A minibinder for a GntR family regulator from Pseudonocardia

The target was a transcriptional regulator of the GntR family from Pseudonocardia, and the sequence used may represent a single domain. The site was a mostly helical surface rich in glutamate and aspartate, interspersed with small nonpolar side chains, a tyrosine, an arginine and a histidine.

Target sequence: MVLQPIGRGGTPLADEAYRRISEAMLAGDLPPGSRLVMDALAERLEISRTPVRDALRRLEREGLVEPTGRKGYTVREIATTDLEHLYESRIAVEAFSARRVAELGEPAIHIVEQTIEDAVKSGAQTAAETYHQNRMIHRSVVEAAANPILTEMFDSIWDRAKALQIFEQFHKLAADAGELLTEHYELTDAMRVAPDHAYEVMHQHIIVGYKAHKDG

Starting binder sequence: SDEEIEEIIRAAERIAASGSRVAERFLERFKSGQKSLETFLKHLKAMLEHGDRRVEHLIELVEKALE

Co-folded model of the target and the binder:
């Protein structure tokens, strides 16, 4: 035993504030460019300023808000290069992981395939449901590669992409949710062919998504 | 043509019977209209590149149908 407890963390309110502010951004209630005034947020959430400040600092570290002078934060606006960087980062993590799953073989491939099957059977209809299932499938590829550092990188990339209103893009696609989710079987087909083919198929899958996002 | 499609299905059925999950899944999705021959050809070419010679004839059939 080397460290003593501090007594209490005090972080649960900051985590809750973070979630509530993030949800408002996804819902469109705090669109890009919105001013985030600490006192107003504290009043609306019925908590003190300290957990609000901690939540805003977390959002800043994640690239979702930026300081605006001395008095507050602003919800960050996406630039075209930010979208490119997010999709490039996805390729770096997710296409590599697809190769690794193929190298590991059927137990890992089966985990991914089961996740796709569960997603297809979920009956996703809304944009939010489709986004959730799509994220779960891609996350299962990274998790099945068995490198938890890559899983952390995945979560960081996708949380940042959330603030760039990717939810709006998936809402636009909701009418074809079953077809969208079923197309992911191409990934496990590729994994059963060869590691370099798995990489290429995932790479192109992400590029297709990028082009759809950019043109929309 | 219908004749070309039937040849592709029969060739894919033989490869699926020999243990190919890729061919098996193609047959399931192609019959429902959910799978294109272009996408199938990509997997077949990768299989041949990695030493699966069972698919050589099937590749020829699919390429002919896509002309």
């Amino acid at each position: 035993m080397v460290l003593q407890p501090i007594g209490r963390g005090g972080t649960p309110l900051a985590d809750e504030a973070y979630r509530r502010i993030s949800e408002a951004m996804l819902a469109g209630d705090l669109p890009p460019g919105s001013r985030l005034v600490m006192d107003a947020l504290a009043e609306r959430l019925e908590i003190s300023r300290t957990p609000v400040r901690d939540a805003l600092r977390r959002l800043e570290r994640e690239g979702l808000v930026e300081p605006t002078g001395r008095k507050g934060y602003t919800v960050r606006e996406i630039a075209t290069t930010d979208l490119e960087h997010l999709y490039e980062s996805r390729i770096a993590v997710e296409a590599f992981s697809a190769r690794r799953v193929a190298e590991l073989g059927e137990p890992a491939i089966h985990i991914v395939e089961q996740t796709i099957e569960d997603a297809v059977k979920s009956g996703a209809q809304t944009a939010a449901e489709t986004y959730h299932q799509n994220r779960m499938i891609h996350r299962s590829v990274v998790e099945a590669a068995a490198n938890p550092i890559l899983t952390e990188m995945f979560d960081s990339i996708w949380d940042r992409a959330k603030a760039l209103q990717i939810f709006e893009q998936f809402h636009k696609l909701a009418a074809d949710a079953g077809e969208l989710l079923t197309e992911h079987y191409e990934l496990t087909d590729a994994m059963r062919v060869a590691p370099d083919h798995a990489y290429e198929v995932m790479h192109q899958h992400i590029i297709v998504g990028y082009k759809a996002h950019k043109d929309g | 043509s219908d004749e070309e499609i039937e040849e592709i299905i029969r060739a894919a059925e033989r490869i699926a019977a020999s243990g190919s999950r890729v061919a098996e899944r193609f047959l399931e999705r192609f019959k429902s209209g959910q799978k294109s021959l272009e996408t199938f050809l990509k997997h077949l070419k990768a299989m041949l590149e990695h030493g699966d010679r069972r698919v050589e004839h099937l590749i020829e059939l699919v390429e002919k149908a896509l002309e």

All structures and effects on binding described here were computed, and none has been checked by experiment.

The 67-residue binder faced the site with its second and third helices and the loop between them; all residues numbered above 100 belong to the target. Each variant made one replacement in the parent sequence, meaning the best design up to that point, and was compared with it.

The first replacement was T39K, in helix 3 of the binder, where threonine rested against the target's Glu186. The predicted effect was positive, and the variant became the parent sequence. Lys39 still lay against Glu186 and also formed a salt bridge with Glu183. Its longer, positively charged side chain probably reached a carboxylate that threonine could not.

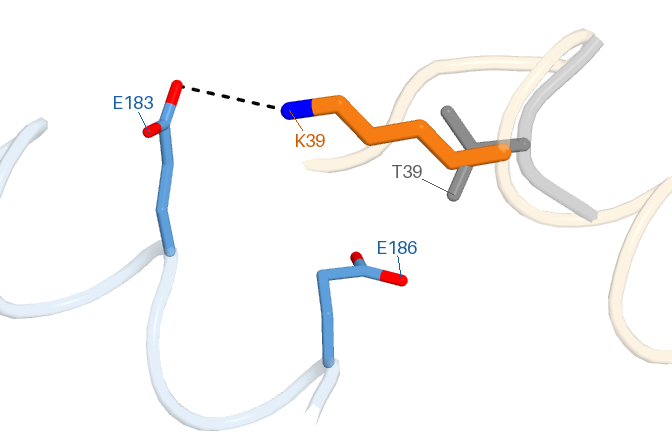
T39K is shown with target Glu183 and Glu186, with the old side chain in gray, the new one in orange and target residues in blue. Each close-up shows one of several predicted models, with close polar atoms joined by dashes; the text goes by what most predictions agree on, which may be fewer bonds.

F26M changed a phenylalanine in helix 2 that had no consistent contact with the target. This was predicted to be highly advantageous, and it joined T39K in the parent sequence. Met26 packed against the target's Asp189, and binder Val22 gained contact with Val193. Meanwhile, binder Arg21 gave up its salt bridge to Glu113 and its packing with Arg192, and Arg25 left Tyr185. Flexible methionine may have let helix 2 settle differently than the rigid ring allowed.

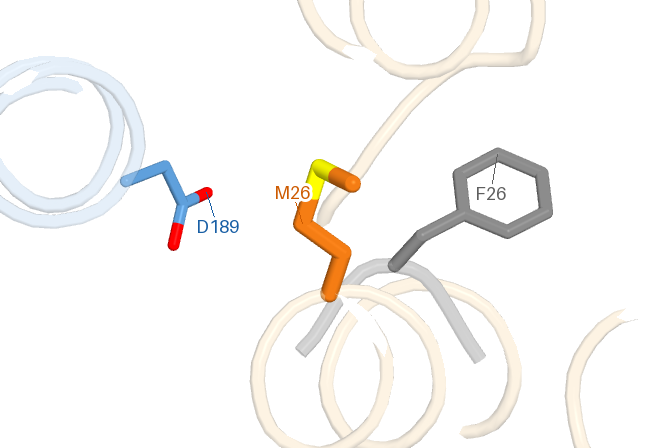
F26M is shown beside target Asp189.

In this parent sequence, Arg29 of helix 2 lay against the target's Tyr185 and formed a salt bridge with Asp189. The replacement R29H was predicted to be severely damaging and was dropped. His29 still touched Tyr185, but offered Asp189 a hydrogen bond in place of the ion pair. Histidine is shorter and mostly neutral, which suggests that arginine's charge and reach mattered.

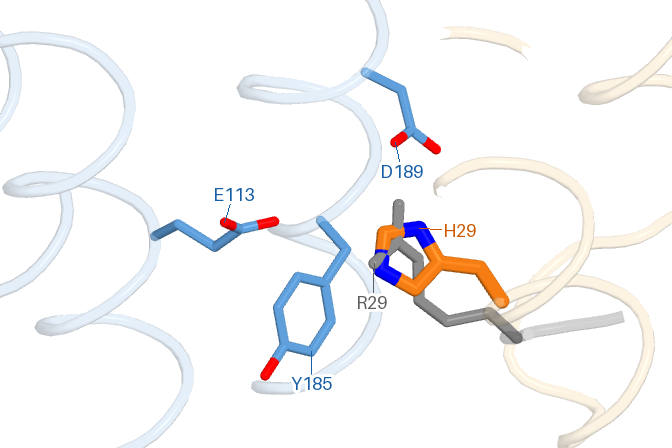
R29H is shown with target Glu113, Tyr185 and Asp189.

K35L replaced the binder's loop lysine, which made salt bridges with Glu186 and Asp189. Its predicted effect was strongly negative. Leu35 only grazed Asp189, and although Lys39 picked up a salt bridge to Glu186, Val22 and Met26 both lost packing contacts. A hydrocarbon side chain was probably a poor substitute for a positive charge between neighboring carboxylates.

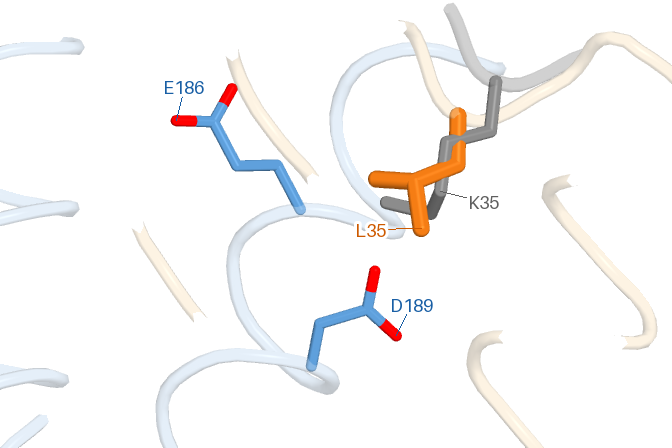
K35L is shown with target Glu186 and Asp189.

V22I added a methylene group to binder Val22, which sat in helix 2 against Asp189, Arg192 and Val193. The replacement was predicted to be damaging, so valine stayed. Ile22 kept Asp189 and Arg192 but lost Val193, and Met26 came away from Asp189. Isoleucine's particular shape may have disturbed the seating of the neighboring methionine.

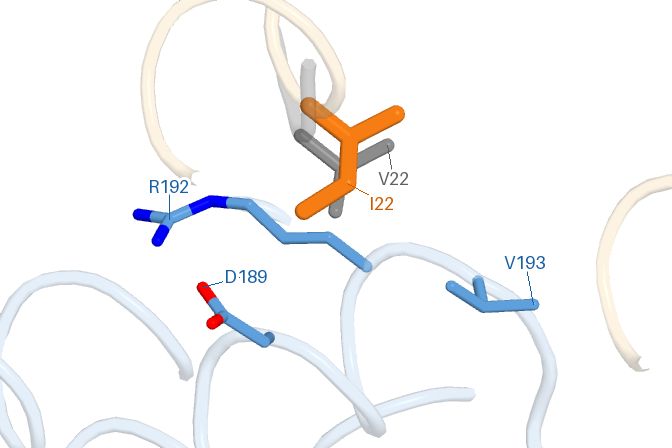
V22I is shown with target Asp189, Arg192 and Val193.

In helix 3, A46R put a long, charged side chain where alanine had packed against the target's His197. The prediction was strongly negative. Arg46 nevertheless lay against His197, hydrogen-bonded to it and formed a salt bridge with Glu200, while Val22 lost Val193. These contacts do not readily explain so large a penalty, though a small residue may allow the helices to approach more closely.

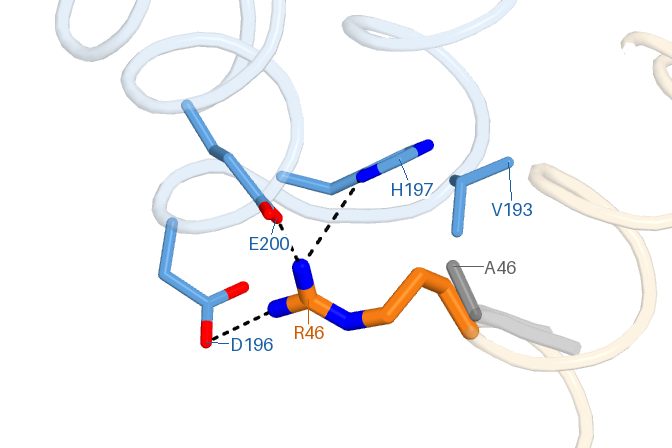
A46R is shown with target Val193, Asp196, His197 and Glu200.

The adjacent binder residue, Met47, rested on the target's Val193, and M47F exchanged it for an aromatic residue. This variant was predicted to bind far less well than the parent sequence. The model gave no reliable pose from which to read new contacts. One possibility is that a rigid ring could not fit where methionine had bent into place.

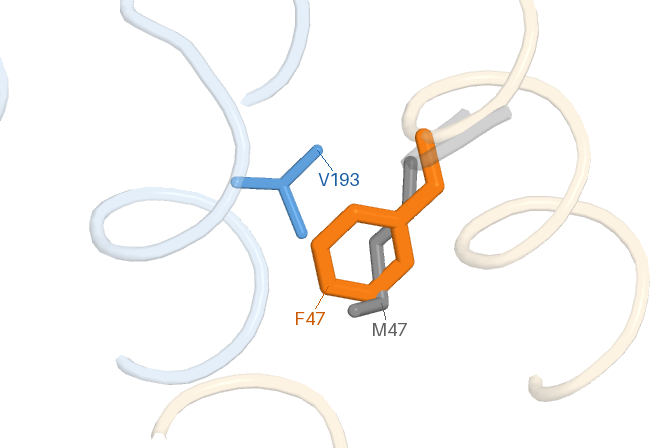
M47F is shown beside target Val193.

M47Q replaced the same methionine on Val193 with a polar side chain of similar length. The predicted effect was large and negative, and Met47 was retained. Gln47 still packed against Val193, so simply reaching it was apparently insufficient. Placing an amide against a nonpolar side chain probably cost hydration without supplying a hydrogen bond in return.

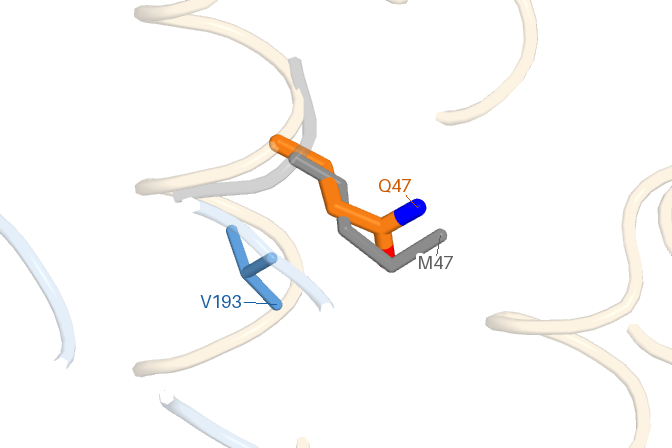
M47Q is shown beside target Val193.

R25T altered a helix 2 arginine that formed a salt bridge with Glu113 but also sat near the target's positively charged Arg192. It was predicted to be tolerated, with no clear gain, and the parent sequence stayed as it was. Thr25 hydrogen-bonded to Asp189. That bond, together with relief of the charge repulsion, may have offset the lost salt bridge.

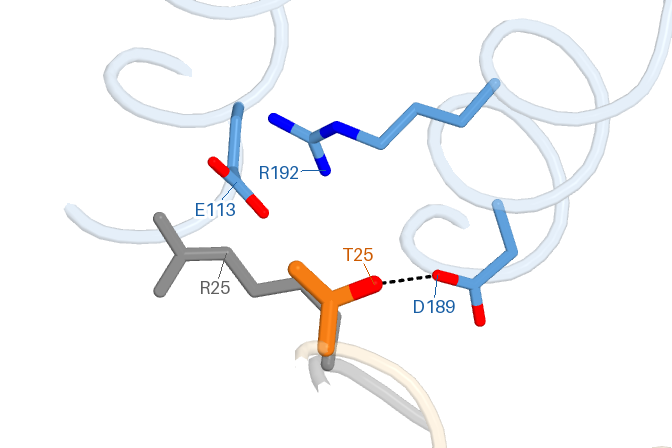
R25T is shown with target Glu113, Asp189 and Arg192.

Back in the loop, K35Y substituted tyrosine for the lysine paired with Glu186 and Asp189. Modeling indicated a very damaging change. Tyr35 lay against Glu186 and hydrogen-bonded to Asp189. Binder Lys39 and Lys42 both formed salt bridges with Glu186, but Lys39 lost its bridge to Glu183, and Val22 lost Asp189 and Val193. A neutral side chain apparently could not do lysine's job, even when touching the same partners.

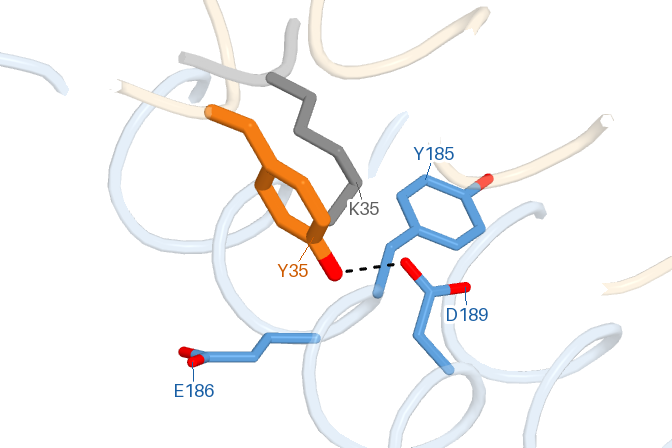
K35Y is shown with target Tyr185, Glu186 and Asp189.

Binder His43, in helix 3, hydrogen-bonded to Glu186 and His197 and packed against both, as well as against Asp189 and Ala190. Replacing it in H43N had a strongly negative predicted effect. Asn43 made only glancing contact with those residues and Val193, and Val22 separated from Asp189 and Val193. Asparagine can mimic some of histidine's hydrogen bonding, but was probably too small to span this space.

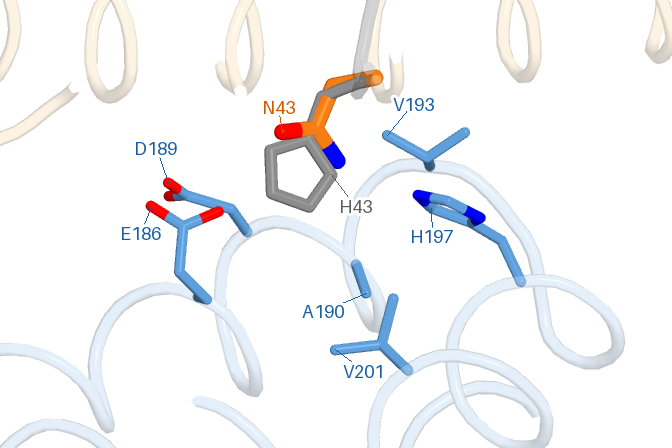
H43N is shown with target Glu186, Asp189, Ala190, Val193, His197 and Val201.

R29N put a short, neutral amide in place of the arginine that engaged Tyr185 and Asp189. It was predicted to be highly damaging. Asn29 had no persistent partner on the target. Binder Arg21 paired with Glu113 and Arg25 lay against Tyr185 and Asp189, while Val22 and Met26 lost packing. This resembled the arrangement before F26M, suggesting that Arg29 helped hold helix 2 in its newer position.

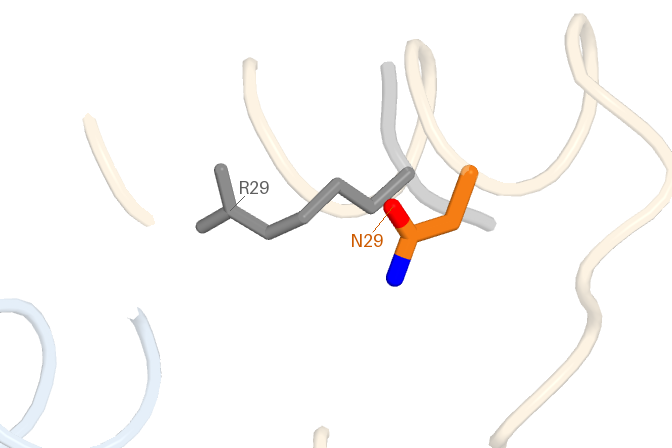
R29N is shown with the old binder superimposed on the new pose, and no target residue near enough to draw.

V22M introduced a long, unbranched side chain where valine had touched Asp189, Arg192 and Val193. A large negative effect was predicted. Met22 kept Arg192 and Val193 but no longer touched Asp189. It may have fitted this surface less snugly, although that modest change in contacts hardly accounts for the size of the effect.

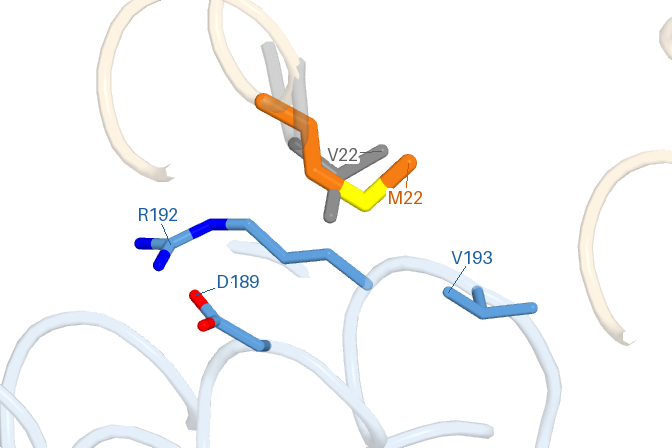
V22M is shown with target Asp189, Arg192 and Val193.

With V22L, the same valine, against the same target residues, became leucine. This was predicted to be tolerated, performing about as well as the parent sequence without displacing it. Leu22 packed against Asp189 and Arg192, just as isoleucine had, so direct contact with Val193 seemed dispensable here. Met26 stayed on Asp189 this time, which may explain the difference between the isomers.

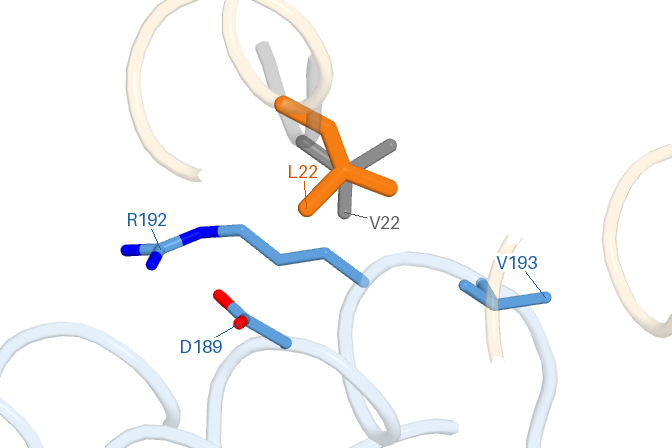
V22L is shown with target Asp189, Arg192 and Val193.

K35R exchanged the lysine bridging Glu186 and Asp189 for another positively charged residue. The predicted effect was strongly negative. Arg35 preserved the salt bridges, yet Val22 lost contact with Asp189 and Val193, as it had with leucine or tyrosine at position 35. Charge alone therefore seemed insufficient, and the bulkier guanidinium group may have altered how helix 2 met the target.

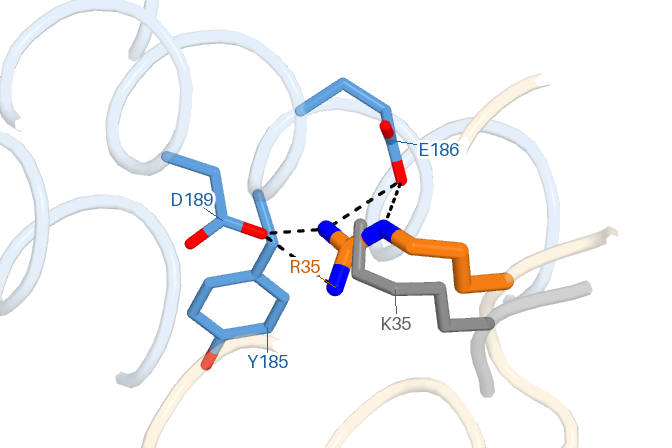
K35R is shown with target Tyr185, Glu186 and Asp189.

R25W placed a large aromatic side chain where arginine had paired with Glu113, close to Arg192. The replacement was predicted to be severely damaging. Trp25 packed against the target's Glu106 and Arg192, while Val22 lost Asp189 and Val193. Since threonine had given up the same salt bridge without a clear cost, the bulk of the indole was the likelier cause.

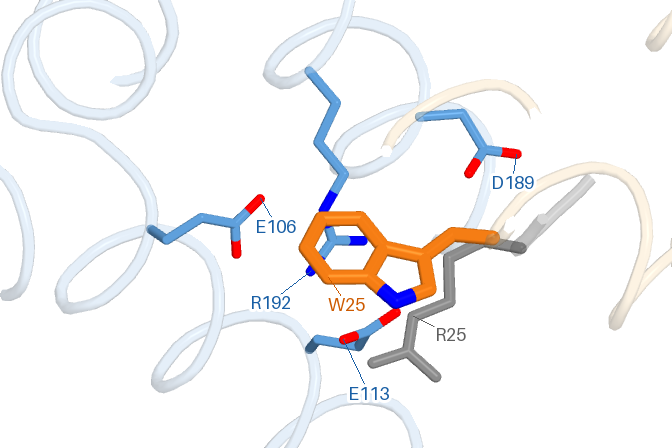
R25W is shown with target Glu106, Glu113, Asp189 and Arg192.

In R29L, a nonpolar residue replaced the binder arginine that lay on Tyr185 and paired with Asp189. Its predicted effect was large and negative. Leu29 made no lasting contact with the target. Arg21 returned to Glu113 and Arg192, Arg25 returned to Tyr185, and Val22 lost its packing altogether. As with histidine and asparagine, the probable deficit was a long, positive side chain able to reach Asp189.

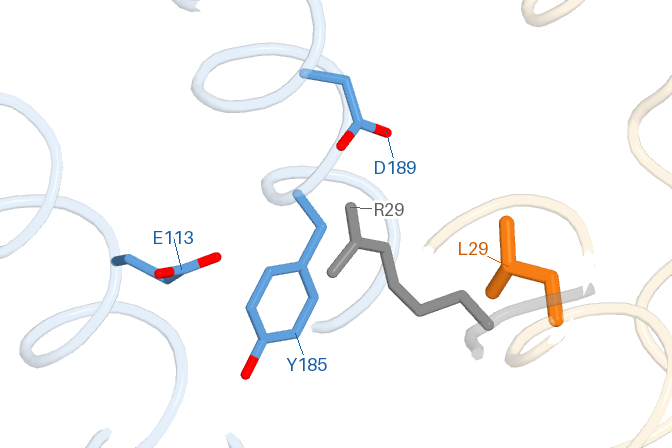
R29L is shown with target Glu113, Tyr185 and Asp189.

The best design overall carried T39K and F26M. It was predicted to bind far better than the starting design, and its interface was modeled with confidence.

Final binder sequence: SDEEIEEIIRAAERIAASGSRVAERMLERFKSGQKSLEKFLKHLKAMLEHGDRRVEHLIELVEKALE

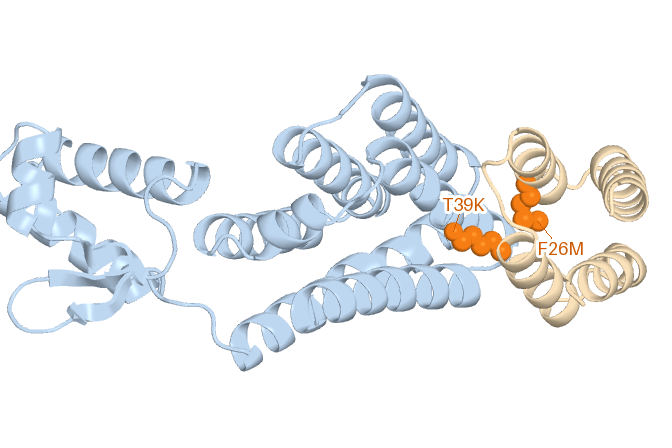
The final complex is shown with the target in pale blue, the binder in pale orange and the side chains changed by F26M and T39K as orange spheres.

For this target, the predictions favored precisely placed positive charges along the acidic helix: binder Lys39 for Glu183, Lys35 for Glu186 and Asp189, and Arg29 for Asp189, with its side chain against Tyr185. They also favored His43 spanning Glu186 and His197, a small Ala46 against His197, and flexible, nonpolar methionines at positions 26 and 47, against Asp189 and Val193 respectively. Position 22 suited valine or leucine, and position 25 accepted arginine or threonine. Binder Gln34, Lys42 and His50 also touched the target, but were never varied.

The predictions argued against neutral residues at binder positions 29 and 35, and against even arginine at 35. They likewise disfavored isoleucine or methionine at 22, tryptophan at 25, asparagine at 43, arginine at 46, and phenylalanine or glutamine at 47. A new or preserved salt bridge did not guarantee better predicted binding, and the favored designs matched the target's charges while keeping helix 2 packed around Asp189 and Arg192.